Researcher: The target is a bacterial 4Fe-4S dicluster domain-containing protein. Its sequence is: MKHIIVKPESCTGCRLCQLTCSAQNFRLNTHKSARVGIVPRFPEGYFEVHLCNQCGVCQSACLVEAILVDANGAYVIDDSKCIDCGACVDSCPQKAIFRSPASPHPYMCNLCGACVPNCAAQALSWEEER

Our 90-residue starting minibinder is: SNPMVSMILQQLEVLKEVVEEAEKYPSVDLEEIRKKLMKAVEKEDKKESLRLVKEFQRYVKKHEKEYPLQLVRFFRANLRIIRRFIKQLP

Backbone model:
């Protein structure tokens, strides 16, 4: 199983990853619907990067068993089963399950990879380094 | 509306987060420069937008020792992206 590796010490907070993610997954030109969270921590001057690491805690927390693993190994919420209870959001150790008007239900990283080539600071990379 | 204008305005909203933090240090009002740049971009005024983003970059470079390193890194990275996008305006 592969996922995207986060090196938060490298993050500059530019948010291009969020813009790219929203465009790719929701065809929206906004940071607010992204499947990755960037939270500034001032005055320390660093950024928290909240990205799903595919740990599966959300699947165990889901009361209606709406969370599946797709062909890419990504945990995804089945919108037809989800009751929008928020248990997955509350339980995520990475704080990487999000809500926005772009979707009626919560969502997390689907491993599309659009963010990786757009991170000039190389704070995001694939686990499988070659 | 021009999708590139939309992308630039989104990045300028991101810049606001750091400008507000930077204004805790002795400096020119960076929010004023940011707002002027937003207006120039909204008008699709490429020449004025380039002038303003370069002015912002010069200010950050002139005063970089007055800011925490991570704040300088943010300014440099974000302004570089914004300038690159502005160059793509017609």
């Amino acid at each position: 199983m592969k996922h995207i590796i986060v090196k938060p010490e490298s993050c500059t907070g530019c948010r291009l990853c969020q813009l790219t993610c929203s465009a790719q997954n929701f065809r929206l030109n906004t940071h607010k619907s992204a499947r990755v969270g960037i939270v500034p921590r001032f005055p320390e001057g660093y950024f928290e990067v909240h990205l799903c690491n595919q740990c599966g805690v959300c699947q165990s927390a889901c009361l209606v068993e709406a969370i599946l693993v797709d062909a890419n190994g990504a945990y995804v919420i089945d919108d037809s089963k989800c009751i929008d209870c928020g248990a997955c959001v509350d339980s995520c150790p990475q704080k990487a399950i999000f809500r926005s008007p772009a979707s009626p239900h919560p969502y997390m990283c689907n491993l599309c990879g659009a963010c990786v080539p757009n991170c000039a600071a190389q704070a995001l990379s694939w686990e499988e380094e070659r | 509306s021009n999708p590139m204008v939309s992308m630039i305005l989104q990045q300028l909203e991101v810049l606001k987060e750091v400008v507000e933090e930077a204004e805790k240090y002795p400096s020119v009002d960076l929010e004023e420069i940011r707002k002027k740049l937003m207006k120039a971009v909204e008008k699709e005024d490429k020449k004025e937008s380039l002038r303003l983003v370069k002015e912002f970059q010069r200010y950050v470079k002139k005063h970089e020792k007055e800011y925490p390193l991570q704040l300088v890194r943010f300014f440099r990275a974000n302004l570089r992206i914004i300038r690159r996008f502005i160059k793509q305006l017609p």

Where is the site?

Modeller: Mostly on target loops, around Thr12 to Arg15, Asn29 to His31 and Phe42, with Leu16 and Leu19 on a helix alongside. The binder faces it with helices 1 and 4. Every structure and binding effect here is computed, not measured.

Researcher: E17D, A77M and I81F together: keep or toss?

Modeller: Toss; predicted binding worsens. In the starting design, Glu17 forms a salt bridge with the target's Arg15, Ala77 rests against its Thr12, and Ile81 against its Cys14 and Leu16. The variant has no reliable placement. Shorter reach or added bulk could be responsible.

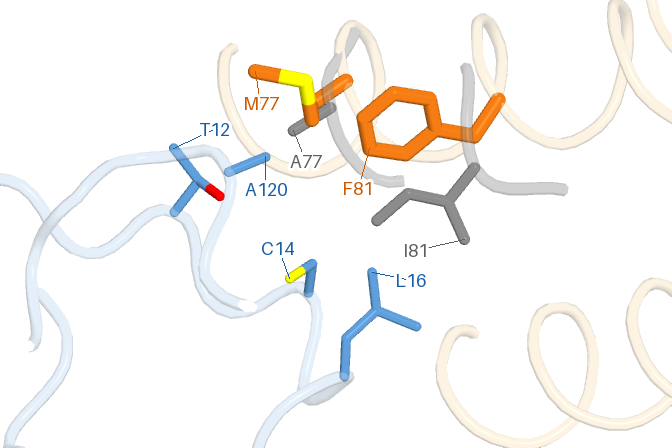
I81F and A77M near target Thr12, Cys14 and Leu16, with old side chains gray, new ones orange and target residues blue. Throughout, dashed lines are the polar contacts of just the one model drawn; the description keeps to bonds found in a majority of the models.

Researcher: Would dropping N78Y from the panel mean missing a better binder?

Modeller: No, predicted binding declines. Binder Asn78, on helix 4, only grazes target Cys14. With tyrosine the complex becomes uncertain, perhaps because the ring lacks room beside that loop.

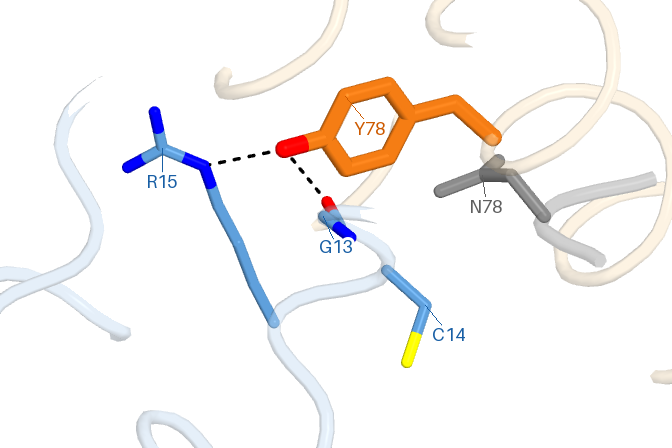
N78Y beside target Gly13, Cys14 and Arg15.

Researcher: What's the verdict on Q10H, R73S and N78Y?

Modeller: Unfavourable, with weaker predicted binding and no dependable pose. Binder Gln10 normally nestles among target Leu19, Asn29, Thr30 and His31, hydrogen-bonding to the last, while binder Arg73 bonds to the target's Ser10 backbone. N78Y hurts alone, so the others can't be judged.

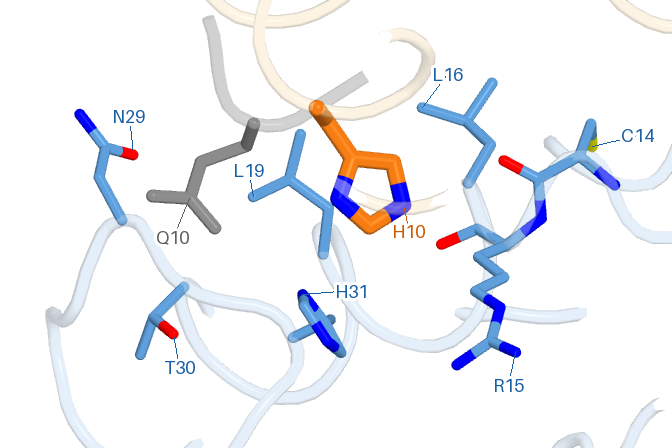
Q10H among target Leu19, Asn29, Thr30 and His31.

Researcher: How do E17I, E21V and R84K change affinity?

Modeller: They are predicted to lower it, leaving the docking unresolved. Isoleucine cannot keep the salt bridge to target Arg15, and valine shortens a side chain that lies against target Phe42. Binder Arg84 only skims target Leu16.

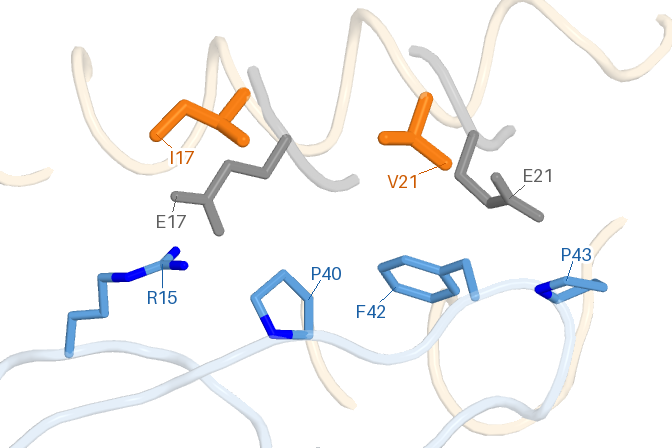
E17I and E21V near target Arg15 and Phe42.

Researcher: Is E17L alone likely to be harmful?

Modeller: Yes, predicted harmful, with no settled binding mode. Leucine is roughly glutamate's size but uncharged, which suggests target Arg15 needs a negative partner on helix 1.

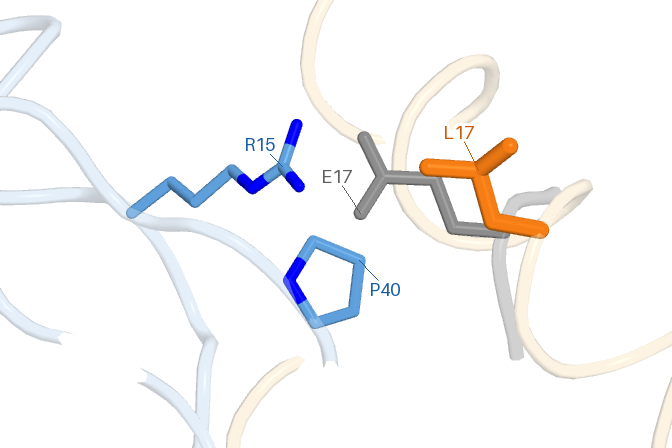
E17L near target Arg15 and Pro40.

Researcher: Would Q10K, E21D and A77V give a stronger or weaker binder?

Modeller: Weaker, by prediction, and no trustworthy complex emerges. Lysine brings positive charge beside target His31, aspartate has less reach toward target Phe42, and valine adds bulk against target Thr12. Any could matter.

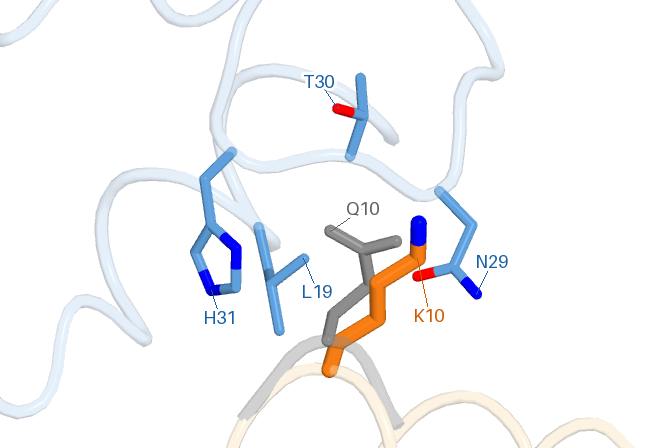
Q10K beside target Leu19, Asn29, Thr30 and His31.

Researcher: E17N: keep or toss, binding-wise?

Modeller: Toss; modelled binding worsens and the pose is unclear. Asparagine is polar, but shorter and neutral, so polarity alone apparently can't replace the salt bridge to target Arg15.

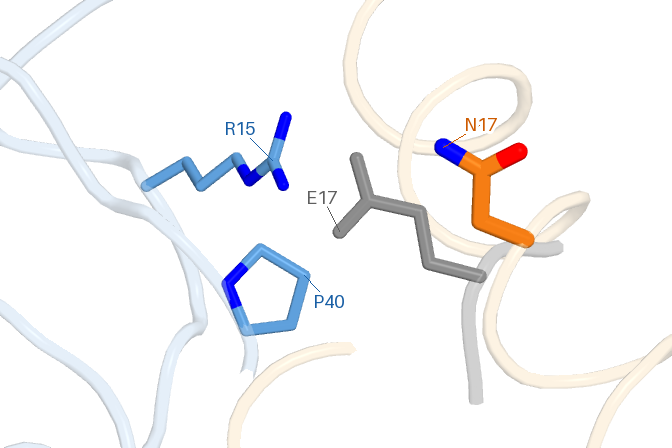
E17N near target Arg15 and Pro40.

Researcher: If we skip Q10D, E17Q and R73V, do we miss a better binder?

Modeller: No, expected binding falls, without a credible pose. Glutamine removes the charge facing target Arg15, and valine's side chain can't hydrogen-bond to target Ser10. Those changes obscure what aspartate does beside target His31.

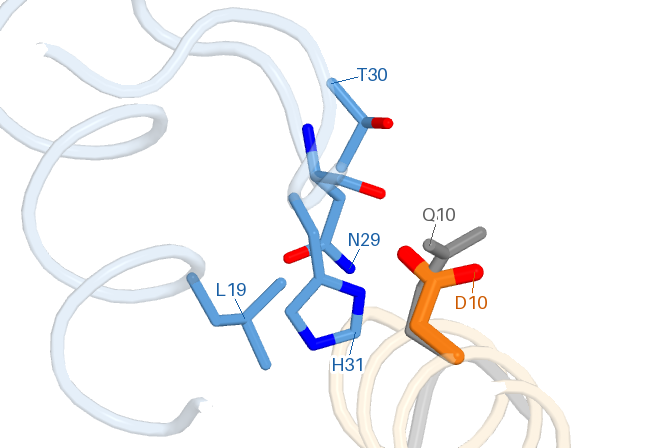
Q10D near target Asn29, Thr30 and His31, with the variant laid onto the earlier design's pose.

Researcher: Your verdict on Q70N, L71I and R73Y?

Modeller: Unfavourable; predicted binding weakens. Along helix 4, the original Gln70 meets target Gly45, Leu71 meets target Phe42, and Arg73 meets target Ser10 and Thr12. The variant can't be placed with confidence, so the cause stays open.

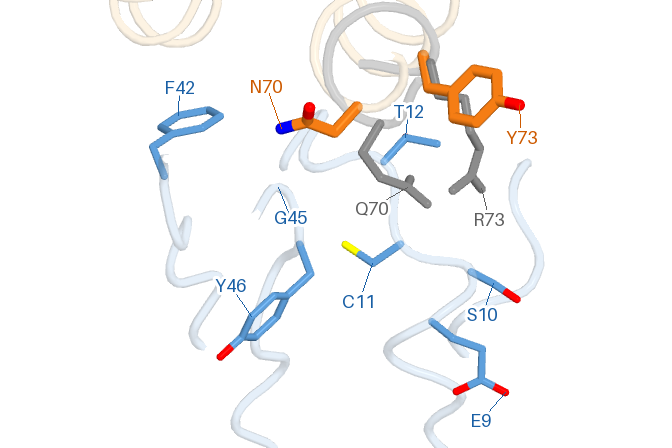
Q70N and R73Y near target Ser10, Thr12 and Gly45.

Researcher: What do Q11S, V14T and Q70N do to affinity?

Modeller: They probably lower it, as modelled, and the pose is doubtful. Binder Gln11 hydrogen-bonds to target His31 and the Cys14 backbone, which serine may not reach. Threonine adds polarity where binder Val14 sits against target Arg15 and His31.

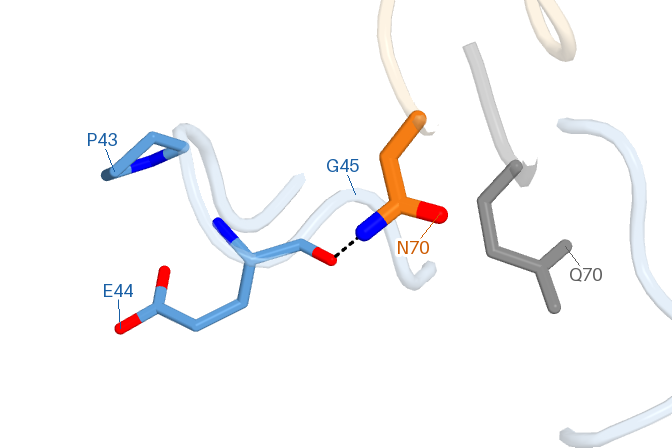
Q70N beside target Pro43, Glu44 and Gly45.

Researcher: Are P3H, Q10D and Q70F likely to harm binding?

Modeller: No, the predicted gain is large, and this becomes the working design. Binder Pro3 hardly reaches target Asn29, whereas His3 bonds to it through its own backbone; proline lacks a backbone NH to donate. Asp10 keeps a hydrogen bond to target His31 and adds bonds to that residue's backbone and to Thr30, as suits a carboxylate. Phe70 extends the Gly45 contact to the target's aromatic Phe42.

Meanwhile binder Leu71 leaves target Phe42 as Phe74 joins it, and binder Gln11 loses its bond to target Cys14. No substitution gets sole credit, though Q10D's earlier setback may have come from its companions.

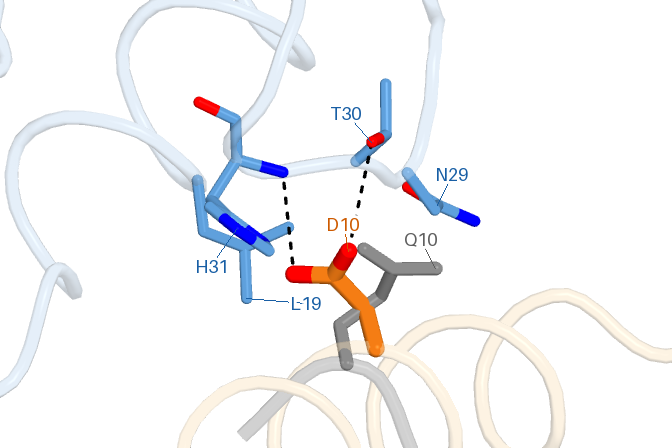
Q10D among target Leu19, Asn29, Thr30 and His31.

Researcher: With V14T, is the working design stronger or weaker?

Modeller: Much weaker, in the prediction. Binder Val14 fits against target Arg15 and His31. Threonine keeps the Arg15 contact but trades packing on His31 for a hydrogen bond. Their shapes are similar, so I infer that a nonpolar surface matters here.

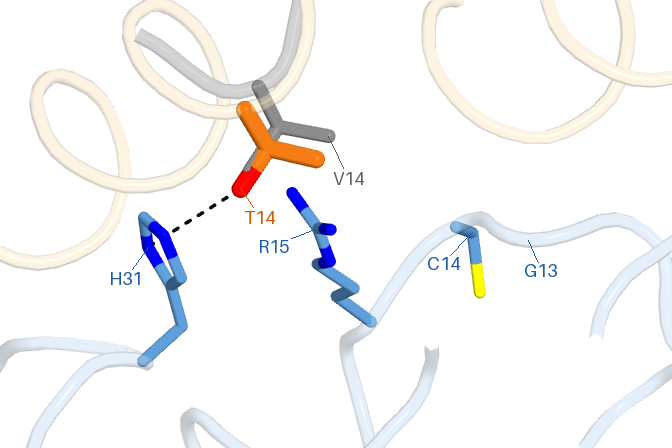
V14T beside target Arg15 and His31.

Researcher: R80M: keep or toss?

Modeller: Either; predicted binding is about the same, so Arg80 stays. Neither side chain at this helix 4 position holds a lasting contact with the target.

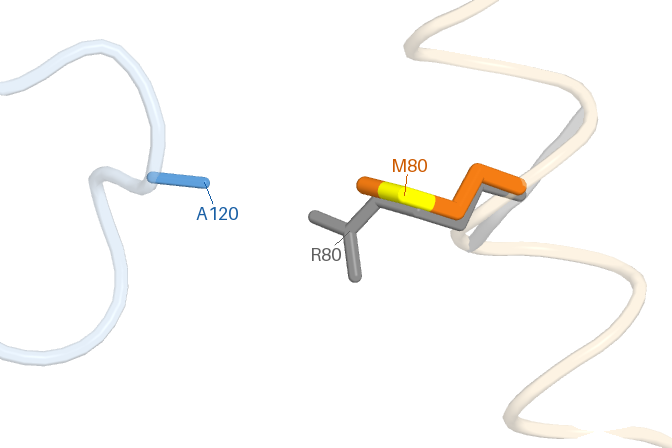
R80M near target Ala120.

Researcher: Would omitting Q11W, E17Q and F74Y cost us a better binder?

Modeller: No, computed binding drops sharply and the pose is no longer reliable. Tryptophan is bulky where binder Gln11 touches target Leu19, glutamine forfeits the salt bridge, and tyrosine adds a hydroxyl to a ring lying against target Gly13, Phe42 and Phe47. Their effects can't be separated.

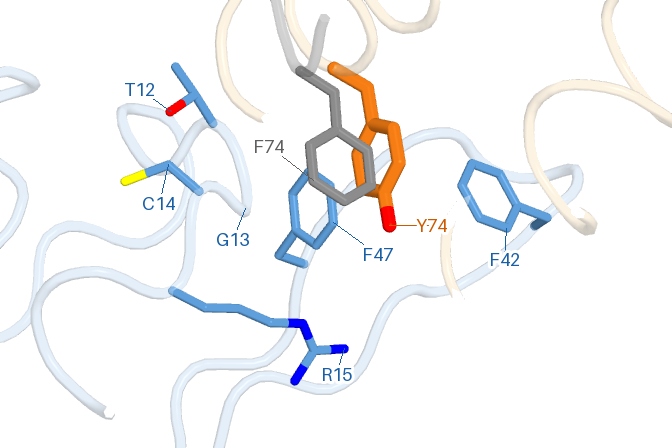
F74Y near target Gly13, Phe42 and Phe47.

Researcher: What's the verdict on E17A?

Modeller: Very unfavourable, with far weaker predicted binding. Alanine makes no steady contact, so the salt bridge to target Arg15 is gone. Binder Ser6 and Phe74 also let go of target Asn29 and Phe42, respectively. Binder Gln11 regains its bond to target Cys14, apparently too little to compensate.

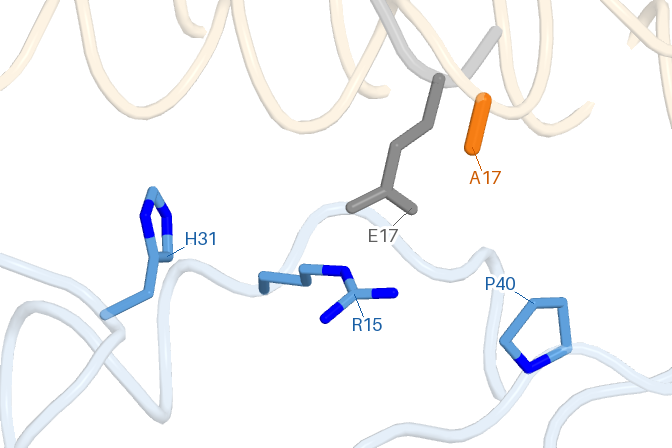
E17A near target Arg15, His31 and Pro40.

Researcher: How does F74Q change affinity?

Modeller: It is predicted to raise it, and joins the working design. The binder's phenylalanine lies against target Gly13, Phe42 and Phe47. Glutamine keeps Phe47, gives up Phe42 and hydrogen-bonds to the Gly13 backbone. A turn along the helix, binder Asn78 now bonds to the target's Cys14 backbone. This loop's exposed backbone seems to suit slender amides.

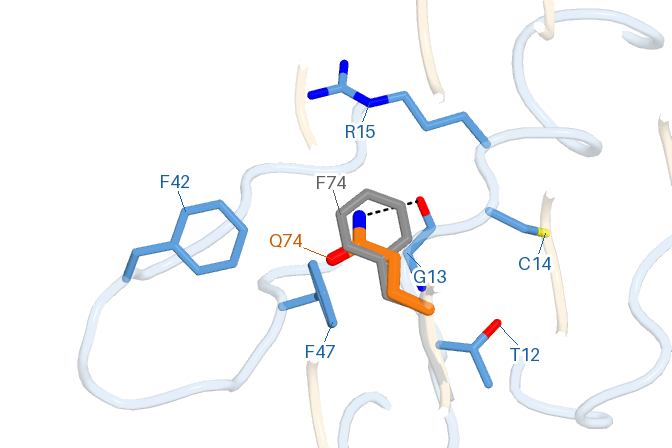
F74Q near target Gly13, Cys14, Phe42 and Phe47.

Researcher: Are P26V, L30V and K35L likely to be harmful?

Modeller: No, they are predicted to help, and all enter the working design. Binder position 26 is in a loop and 30 and 35 are on helix 2, with no steady target contact before or after. Binder Gln11 swaps target Leu19 for the Cys14 backbone, and binder Gln74 settles against target Gly13. Any effect is presumably indirect; the contacts don't show how.

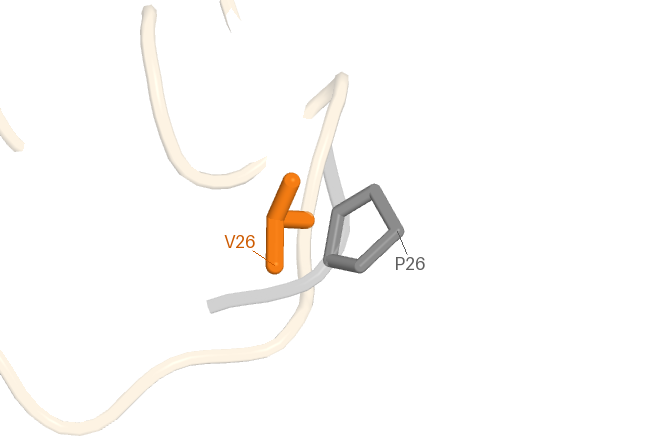
P26V, with no target residue close enough to draw.

Researcher: Would S27K make a stronger or weaker binder?

Modeller: Neither; predicted binding is comparable, so Ser27 stays. This binder loop position has no stable target contact with either residue. Binder Glu17 gains a hydrogen bond to target His31, and binder Tyr25 meets target Pro43, without evident benefit.

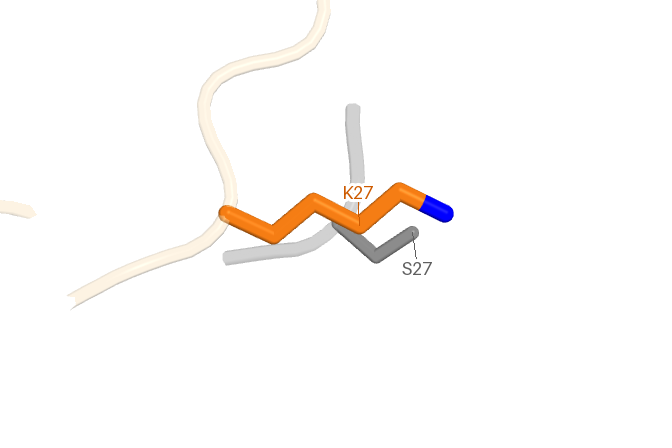
S27K, with no target residue near enough to show.

Researcher: Which design comes out best overall?

Modeller: The one carrying P3H, Q10D, P26V, L30V, K35L, Q70F and F74Q. It is predicted to bind far better than the start, with a confidently modelled interface: SNHMVSMILDQLEVLKEVVEEAEKYVSVDVEEIRLKLMKAVEKEDKKESLRLVKEFQRYVKKHEKEYPLFLVRQFRANLRIIRRFIKQLP

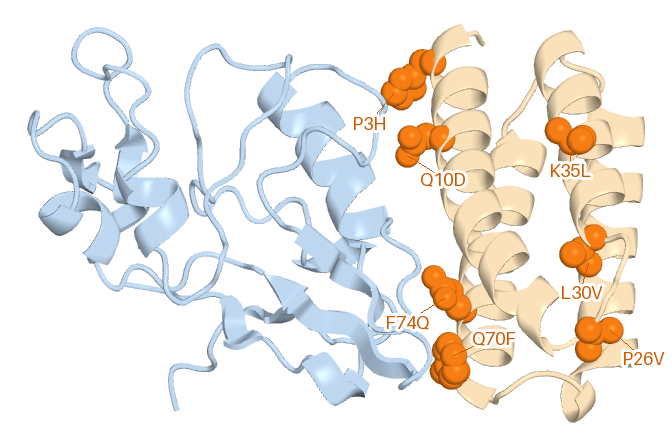
The final complex, target pale blue and binder pale orange, with side chains that differ from the start as orange spheres.

Researcher: So what does this target want from a binder?

Modeller: On helix 1, the predictions favour glutamate at 17 to pair with target Arg15, and nonpolar valine at 14 against target Arg15 and His31. Binder His3, Ser6 and Asp10 hydrogen-bond to the target's Asn29 to His31 loop, and binder Met7 covers target Leu19.

On helix 4, they favour the amides Gln74 and Asn78 for the target's Gly13 and Cys14 backbone, which binder Gln11 also reaches. Around them sit hydrophobic side chains: binder Phe70 on target Phe42, and binder Ile81 and Phe85 on target Leu16. His3, Asp10 and Phe70 are supported only as a group, and several retained residues are never varied alone.

The predictions argue against removing the charge at binder position 17, putting threonine at 14 or placing tyrosine at 78. An extra hydrogen bond isn't automatically a gain: here it seems to pay against exposed loop backbone, but not when it replaces the packing against target His31.